A methionine on a strand of the type IV fimbriae assembly protein PilZ, from Acidithiobacillaceae, offered a hydrophobic foothold for the nanobody described here. All structures and binding outcomes below were computed, not measured.

Target sequence: MELQAEAGGAAKALSVVLRDATAVQRYYMPNIKGGGVLVETLNLLPIGTEVLLMITLPDGQPRAPVMGKVVWVTPPDNREGRPPAIGVQFVNDRSGVLIRIQNALSGLPRNDGEVLSF

Starting nanobody: QWQLVESGGGLVQAGGSLRLSCTASGFTFRIDSMGWYRQTAGNEREWVALIFSNGTPSYADSVKGRFTISRDNAKNTVYLQMNSLKPEDTAVYYCTAVLELDSGSDLPLYWGQGTPVTVSS

Numbering runs sequentially along each chain, with no antibody scheme. The methionine, target Met54, initially lay against binder Leu50 in CDR2, while CDR3 paired its backbone with the target strand carrying Ala13 and Ser15. Salt bridges joined binder Asp32 to target Arg63, binder Arg45 to target Glu50, and binder Glu44 and Glu46 to target Arg94. Each candidate was made from the current lead, beginning with this design.

## Candidate 1: positions 105 and 109

Carrying serine 105 to glycine and leucine 109 to alanine, both in CDR3, the modelled complex appeared less stable than the starting one. Ser105 had shared a backbone hydrogen bond with target Ser15, and Leu109 had rested on target Lys12 and Leu52. No reliable pose emerged, so a looser loop and lost hydrophobic bulk were only possible explanations.

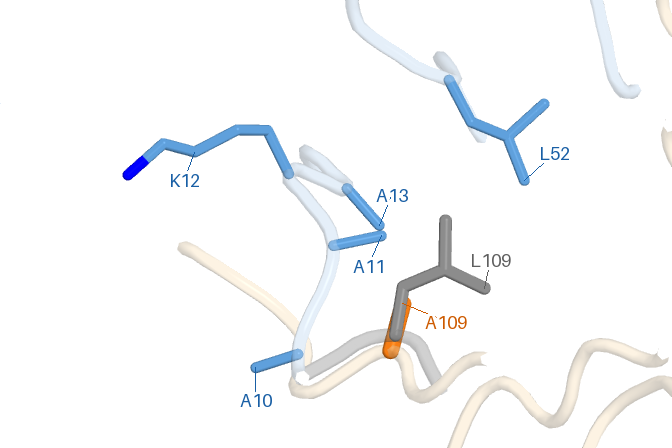
Leucine 109 to alanine, with the old side chain gray, the new one orange, and target residues including Lys12 and Leu52 blue. Only one of the repeated predictions is pictured each time, with dashes for its possible hydrogen bonds; the description keeps to bonds found in a majority of the models.

## Candidate 2: positions 32 and 110

In the predictions, aspartate 32 to glutamate in CDR1 with tyrosine 110 to tryptophan in CDR3 appeared to compromise binding. Asp32 had paired with target Arg63, and Tyr110 had covered target Ala10. Both substitutions added size while preserving chemical character, but the candidate could not be placed with confidence, leaving the cause open.

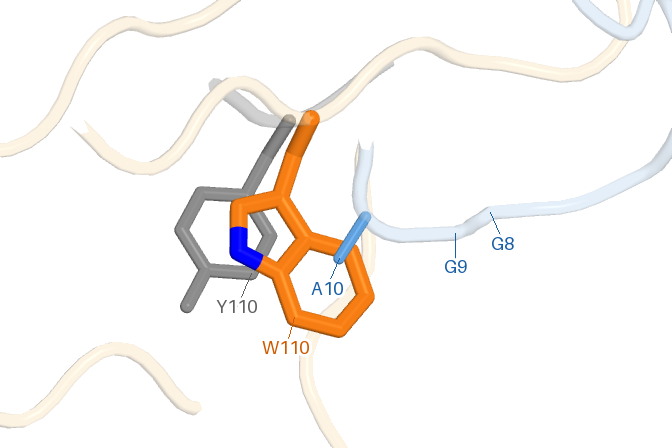
Tyrosine 110 to tryptophan beside target Gly8, Gly9 and Ala10.

## Candidate 3: positions 32 and 109

Next came aspartate 32 to serine with leucine 109 to phenylalanine, which tended to worsen predicted binding. Serine removed the charge facing target Arg63, and phenylalanine put a rigid ring where leucine had met target Lys12 and Leu52. Either could have mattered, and the pose was too uncertain to tell.

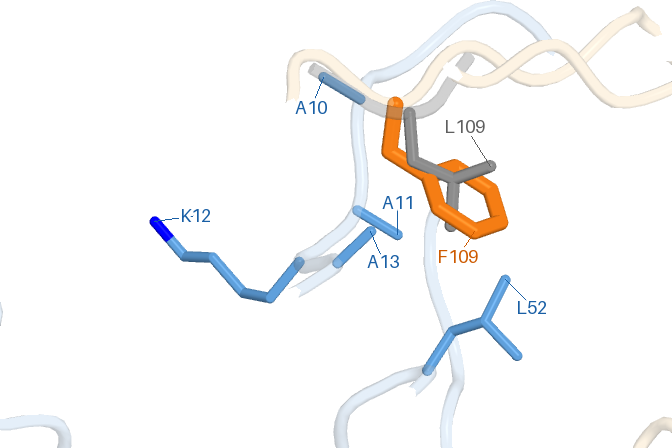
Leucine 109 to phenylalanine near target Lys12 and Leu52.

## Candidate 4: position 106

Aspartate 106 to glutamate, in CDR3, was predicted to leave the nanobody binding more tightly. Aspartate had only grazed target Ala13, Leu14 and Asn43, whereas glutamate settled against Leu14 and Asn43 and hydrogen-bonded to target Thr41. The extra methylene probably gave the same acidic group the reach it had lacked. This candidate became the current lead.

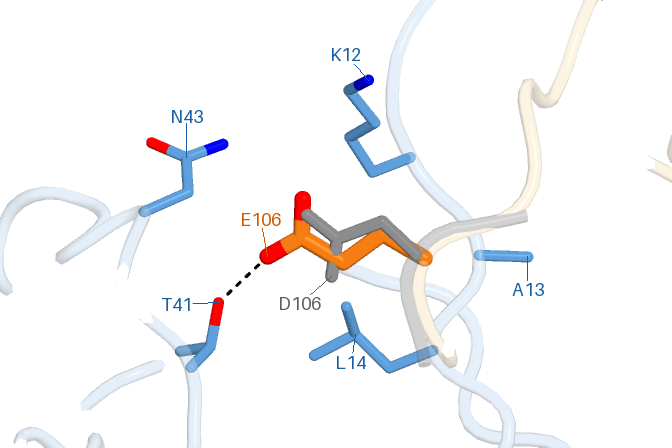
Aspartate 106 to glutamate with target Leu14, Thr41 and Asn43.

## Candidate 5: positions 105 and 106

Serine 105 to histidine was combined with glutamate 106 to glutamine. Relative to the current lead, computed affinity was sharply lowered. Ser105 had engaged target Ser15, and Glu106 had reached target Leu14, Thr41 and Asn43. With no dependable pose for the candidate, the contacts could not show whether added bulk or lost charge was responsible.

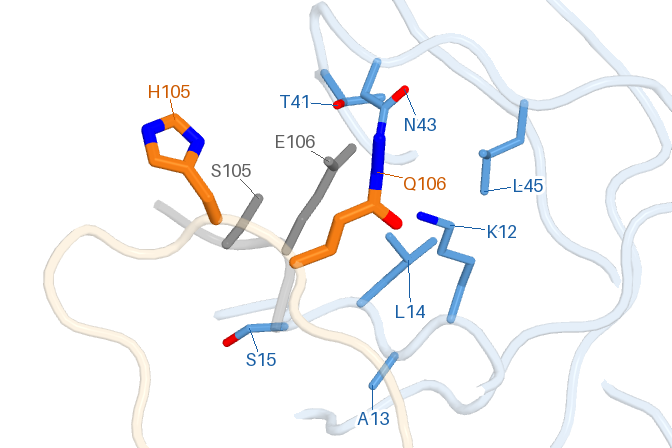
Serine 105 to histidine and glutamate 106 to glutamine near target Ser15, Thr41 and Asn43.

## Candidate 6: position 108

On this prediction, proline 108 to methionine in CDR3 made binding much stronger. Proline had scarcely reached target Ala11, while methionine lay along both Ala11 and Lys12. A long, flexible, nonpolar side chain plausibly suited this strand better than proline's constrained ring. Binder Leu107 also gained packing against target Ala13, although some contacts lapsed, including the backbone bond from binder Ser105 to target Ser15. Met108 was carried forward.

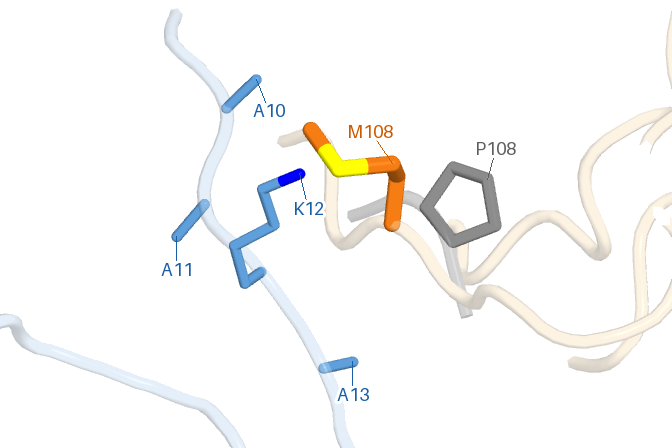
Proline 108 to methionine alongside target Ala11 and Lys12.

## Candidate 7: positions 58 and 105

With serine 58 to asparagine in CDR2 and serine 105 to asparagine in CDR3, the modelled complex appeared more stable than the current lead. Asn58 kept serine's hydrogen bond to the backbone of target Arg63 and added contact with target Pro62. Where Ser105 had lacked a steady partner, Asn105 restored backbone pairing with target Ser15 and also hydrogen-bonded to the backbones of target Ser15 and Glu40. Amides suit exposed backbone groups, but neither substitution was tested alone. Both were kept.

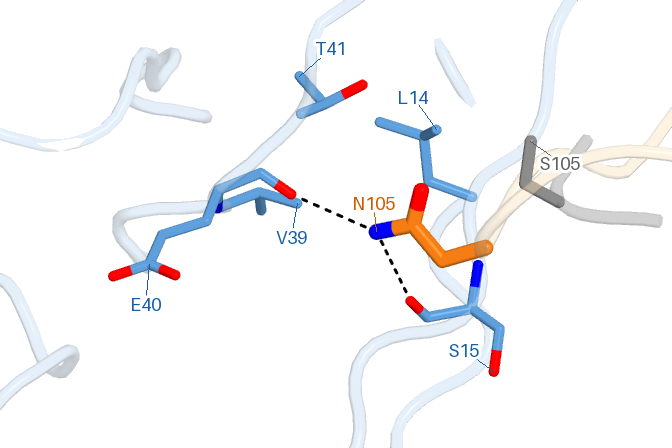
Serine 105 to asparagine near target Ser15 and Glu40, with the old binder laid onto the new pose.

## Candidate 8: position 58

As computed, asparagine 58 to aspartate appeared to compromise binding severely. Aspartate gave up the contact with target Pro62 and the bond to the Arg63 backbone, merely brushing that stretch. Farther away, binder Asn105 lost its hydrogen bonds to target Ser15. Serine and asparagine side chains can donate a hydrogen bond and charged aspartate cannot, which may explain the local loss.

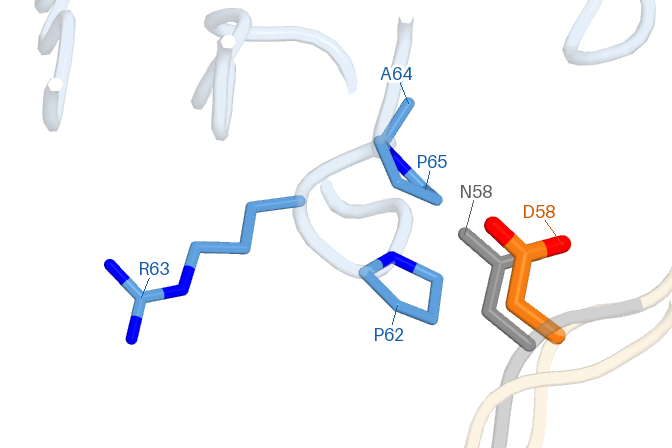
Asparagine 58 to aspartate beside target Pro62, Arg63, Ala64 and Pro65.

## Candidate 9: position 106

This candidate carried glutamate 106 to arginine, which greatly worsened predicted binding. Glutamate had still leaned on target Asn43, but arginine found no lasting partner, and binder Asn105 lost its backbone pairing with target Ser15. A longer, positively charged side chain may have been unwelcome near target Lys12.

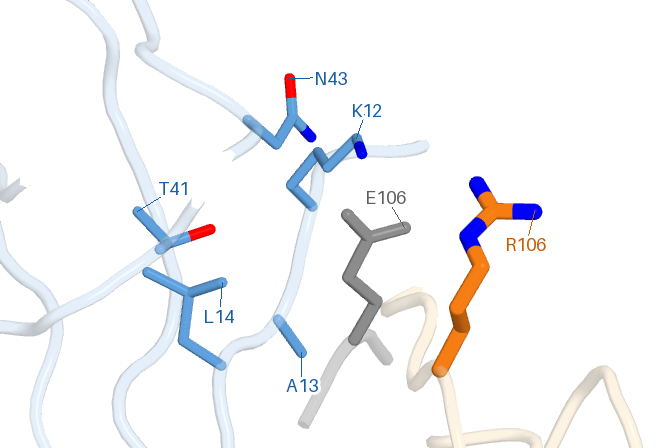
Glutamate 106 to arginine with target Lys12, Thr41 and Asn43.

## Candidate 10: positions 50 and 109

Leucine 50 to tryptophan with leucine 109 to valine was expected to leave the nanobody binding far less tightly. Trp50 retained target Pro65 but lost Met54; nearby, binder Phe52 also left Met54, and Asn58 let go of target Pro62 and Arg63. Val109 preserved the backbone bond to target Ala11 and the contact with Leu52. This suggested that the large indole unsettled CDR2, though valine's share was not isolated.

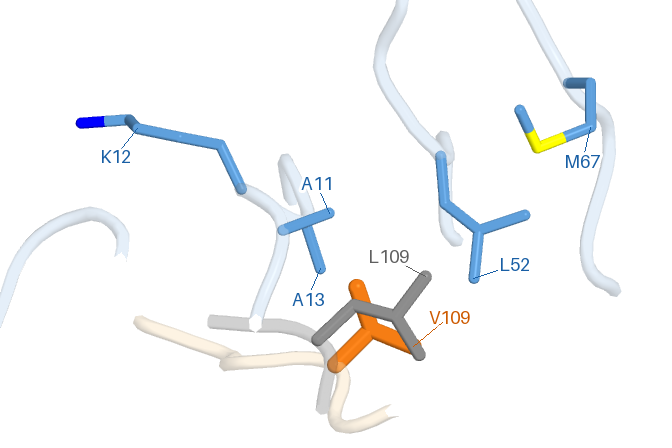
Leucine 109 to valine near target Ala11, Leu52 and Met67.

## Candidate 11: position 107

The substitution here was leucine 107 to isoleucine, in CDR3. Against the current lead, predicted affinity fell steeply. Isoleucine held the backbone bond to target Ala13 and the packing against Ala13, Leu14 and Met54, but no longer reached Ser15. Binder Asn105 lost hydrogen bonds to target Ser15 and Glu40. Branching closer to the backbone may have disturbed the loop's fit along the strand.

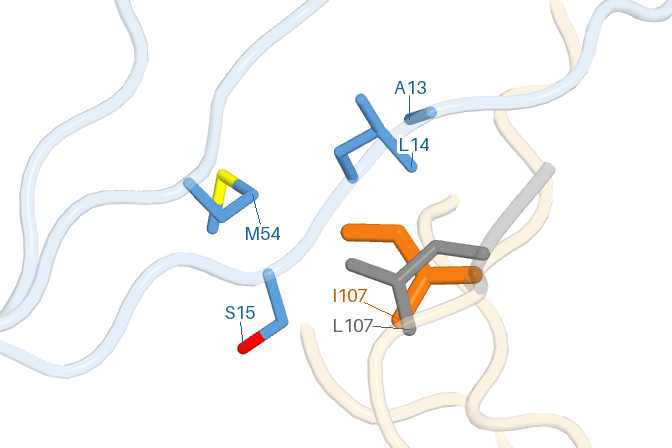
Leucine 107 to isoleucine among target Ala13, Leu14, Ser15 and Met54.

## Candidate 12: positions 106 and 107

On this prediction, glutamate 106 to glutamine with leucine 107 to arginine made binding much weaker. Gln106 left target Asn43 and only skimmed Lys12. Arg107 stayed bonded to target Ala13 but abandoned Leu14, Ser15 and Met54, and brought its charge close to target Arg63. The binder's pose shifted, possibly through repulsion and lost hydrophobic packing, although either substitution could have contributed.

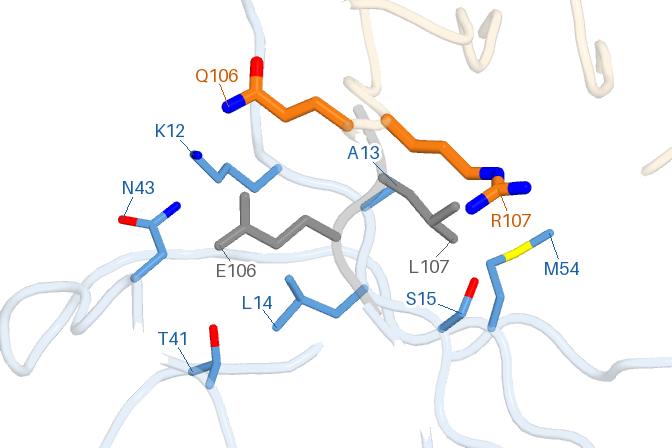
Glutamate 106 to glutamine and leucine 107 to arginine near target Ala13, Asn43 and Met54.

## Candidate 13: positions 57 and 107

Carrying proline 57 to leucine in CDR2 and leucine 107 to methionine, the computed complex appeared more stable than the current lead. Leu57 hardly met target Pro62, just like proline, and Met107 reproduced leucine's contacts with target Ala13, Leu14, Ser15 and Met54. In the binder framework, Trp47 traded target Arg94 and Ser95 for Leu52. The contacts did not clearly explain the gain. Both substitutions entered the current lead.

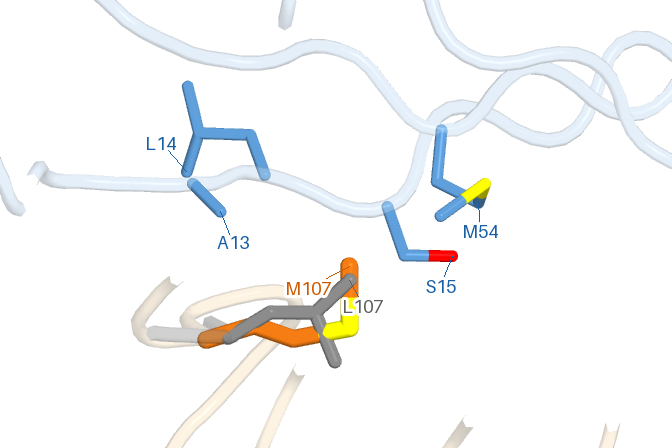
Leucine 107 to methionine among target Ala13, Leu14, Ser15 and Met54.

## Candidate 14: position 33

In the predictions, serine 33 to tryptophan in CDR1 appeared to compromise binding. Tryptophan pressed against target Met54, which serine had hardly reached. However, binder Leu50 lost that same methionine, and Asn105 lost hydrogen bonds to target Ser15. The ring seemingly competed for a surface that was already occupied.

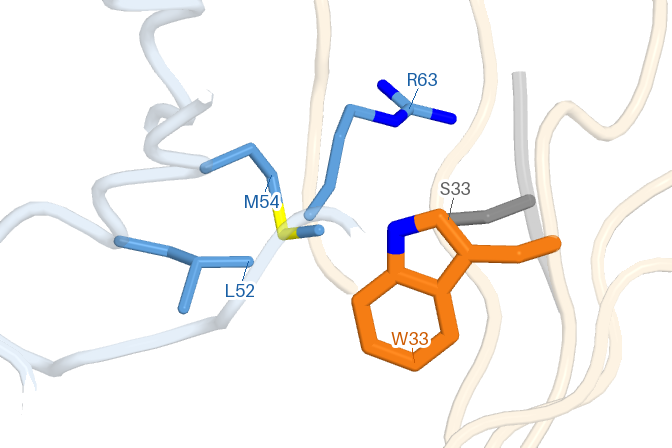
Serine 33 to tryptophan near target Leu52, Met54 and Arg63.

## Candidate 15: positions 52 and 106

Then came phenylalanine 52 to isoleucine in CDR2 with glutamate 106 to arginine, which worsened modelled binding by a wide margin. The binder's phenylalanine had spanned target Met54 and Arg63, whereas isoleucine just grazed Arg63. Arg106 again lost target Asn43. Since arginine alone had been very costly in an earlier lead, the cost of removing the ring remained unknown.

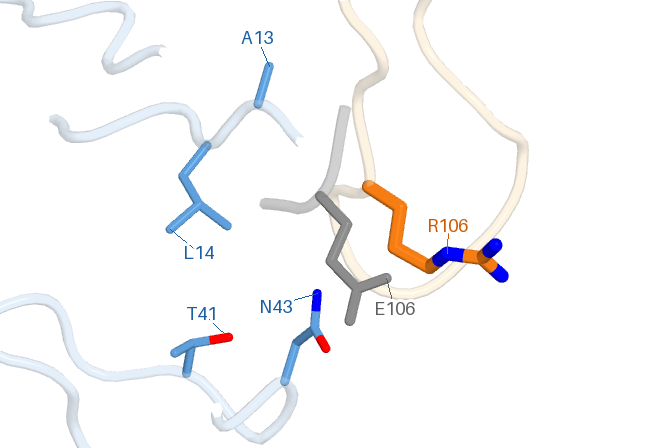
Glutamate 106 to arginine beside target Leu14, Thr41 and Asn43.

## Candidate 16: positions 58 and 109

Asparagine 58 to serine with leucine 109 to asparagine was predicted to leave the nanobody holding the target much less tightly. Ser58 touched target Pro65 in place of Pro62 and the Arg63 backbone. Asn109 kept the backbone bond to target Ala11 but stopped packing there, and set a polar amide against target Leu52. Both changes plausibly contributed.

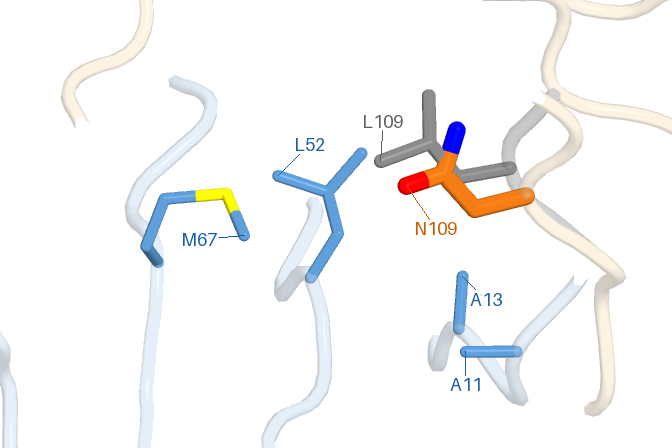
Leucine 109 to asparagine near target Ala11, Leu52 and Met67.

## Candidate 17: positions 58 and 107

Asparagine 58 to threonine was paired with methionine 107 to leucine. Relative to the current lead, expected affinity was greatly lowered. Thr58 lost target Pro62 and the bond to the Arg63 backbone, so merely offering a hydrogen-bond donor seemed insufficient. Leu107 stayed on the target strand but missed Met54, which leucine had reached in an earlier lead. The two effects could not be separated.

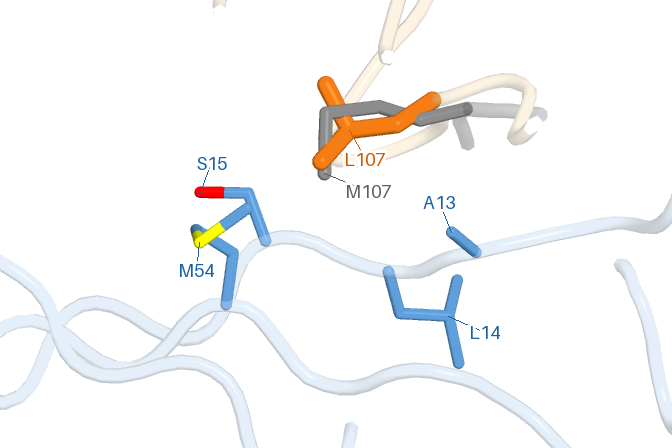
Methionine 107 to leucine with target Ala13, Leu14, Ser15 and Met54.

## Candidate 18: position 108

On this prediction, methionine 108 to aspartate made binding weaker. Aspartate formed a salt bridge with target Lys12 in place of methionine's packing along Ala11 and Lys12. The framework bridges from binder Glu44 to target Arg94 and binder Arg45 to target Glu50 also disappeared. The new charge pair apparently did not repay these losses.

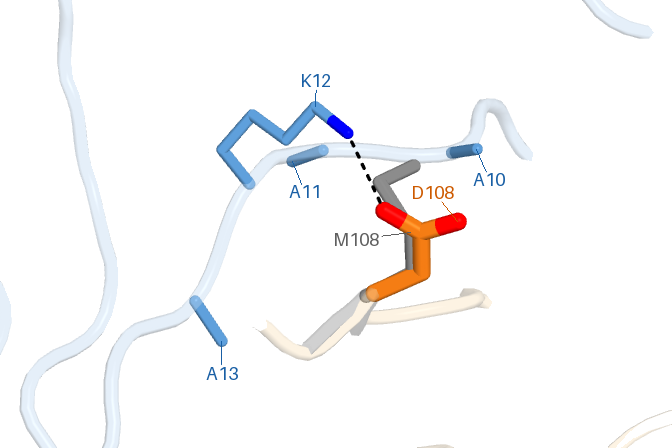
Methionine 108 to aspartate alongside target Ala11 and Lys12.

## The resulting design

The best design was candidate 13, predicted to bind far better than the start. It carried proline 57 to leucine, serine 58 to asparagine, serine 105 to asparagine, aspartate 106 to glutamate, leucine 107 to methionine and proline 108 to methionine.

Final sequence: QWQLVESGGGLVQAGGSLRLSCTASGFTFRIDSMGWYRQTAGNEREWVALIFSNGTLNYADSVKGRFTISRDNAKNTVYLQMNSLKPEDTAVYYCTAVLELDSGNEMMLYWGQGTPVTVSS

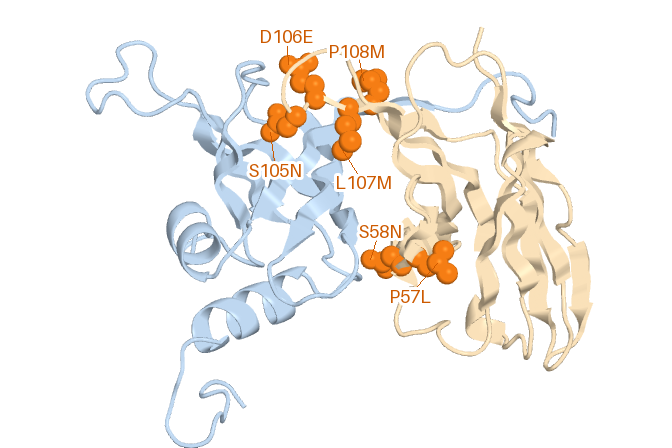
The final complex, with the target pale blue, the binder pale orange and side chains that differ from the start as orange spheres.

## What the predictions favored

The predictions favored a binder whose CDR3 and adjoining Trp111 paired backbone to backbone with target Gly9, Ala11, Ala13 and Ser15. The clearest preferences were glutamate at binder position 106, reaching target Asn43, and methionine at 108, covering target Ala11 and Lys12. The favored designs also had an amide at 105 for the target's backbone, methionine or leucine at 107 against target Met54, and leucine at 109 against target Leu52.

In CDR2, they kept hydrophobic Leu50 and Phe52 around target Met54, with Asn58 bonded to the backbone of target Arg63. Binder Trp47 and the salt bridges to target Glu50, Arg63 and Arg94 completed the interface, though none was tested alone.

The predictions disfavored aspartate at binder positions 58 and 108, arginine at 106, isoleucine at 107 and tryptophan at 33. Tryptophan at 50, arginine at 107 and every replacement of Asp32 or Leu109 also fared poorly, but were tried only in combinations. A new contact was no guarantee of better predicted binding when established ones were lost elsewhere.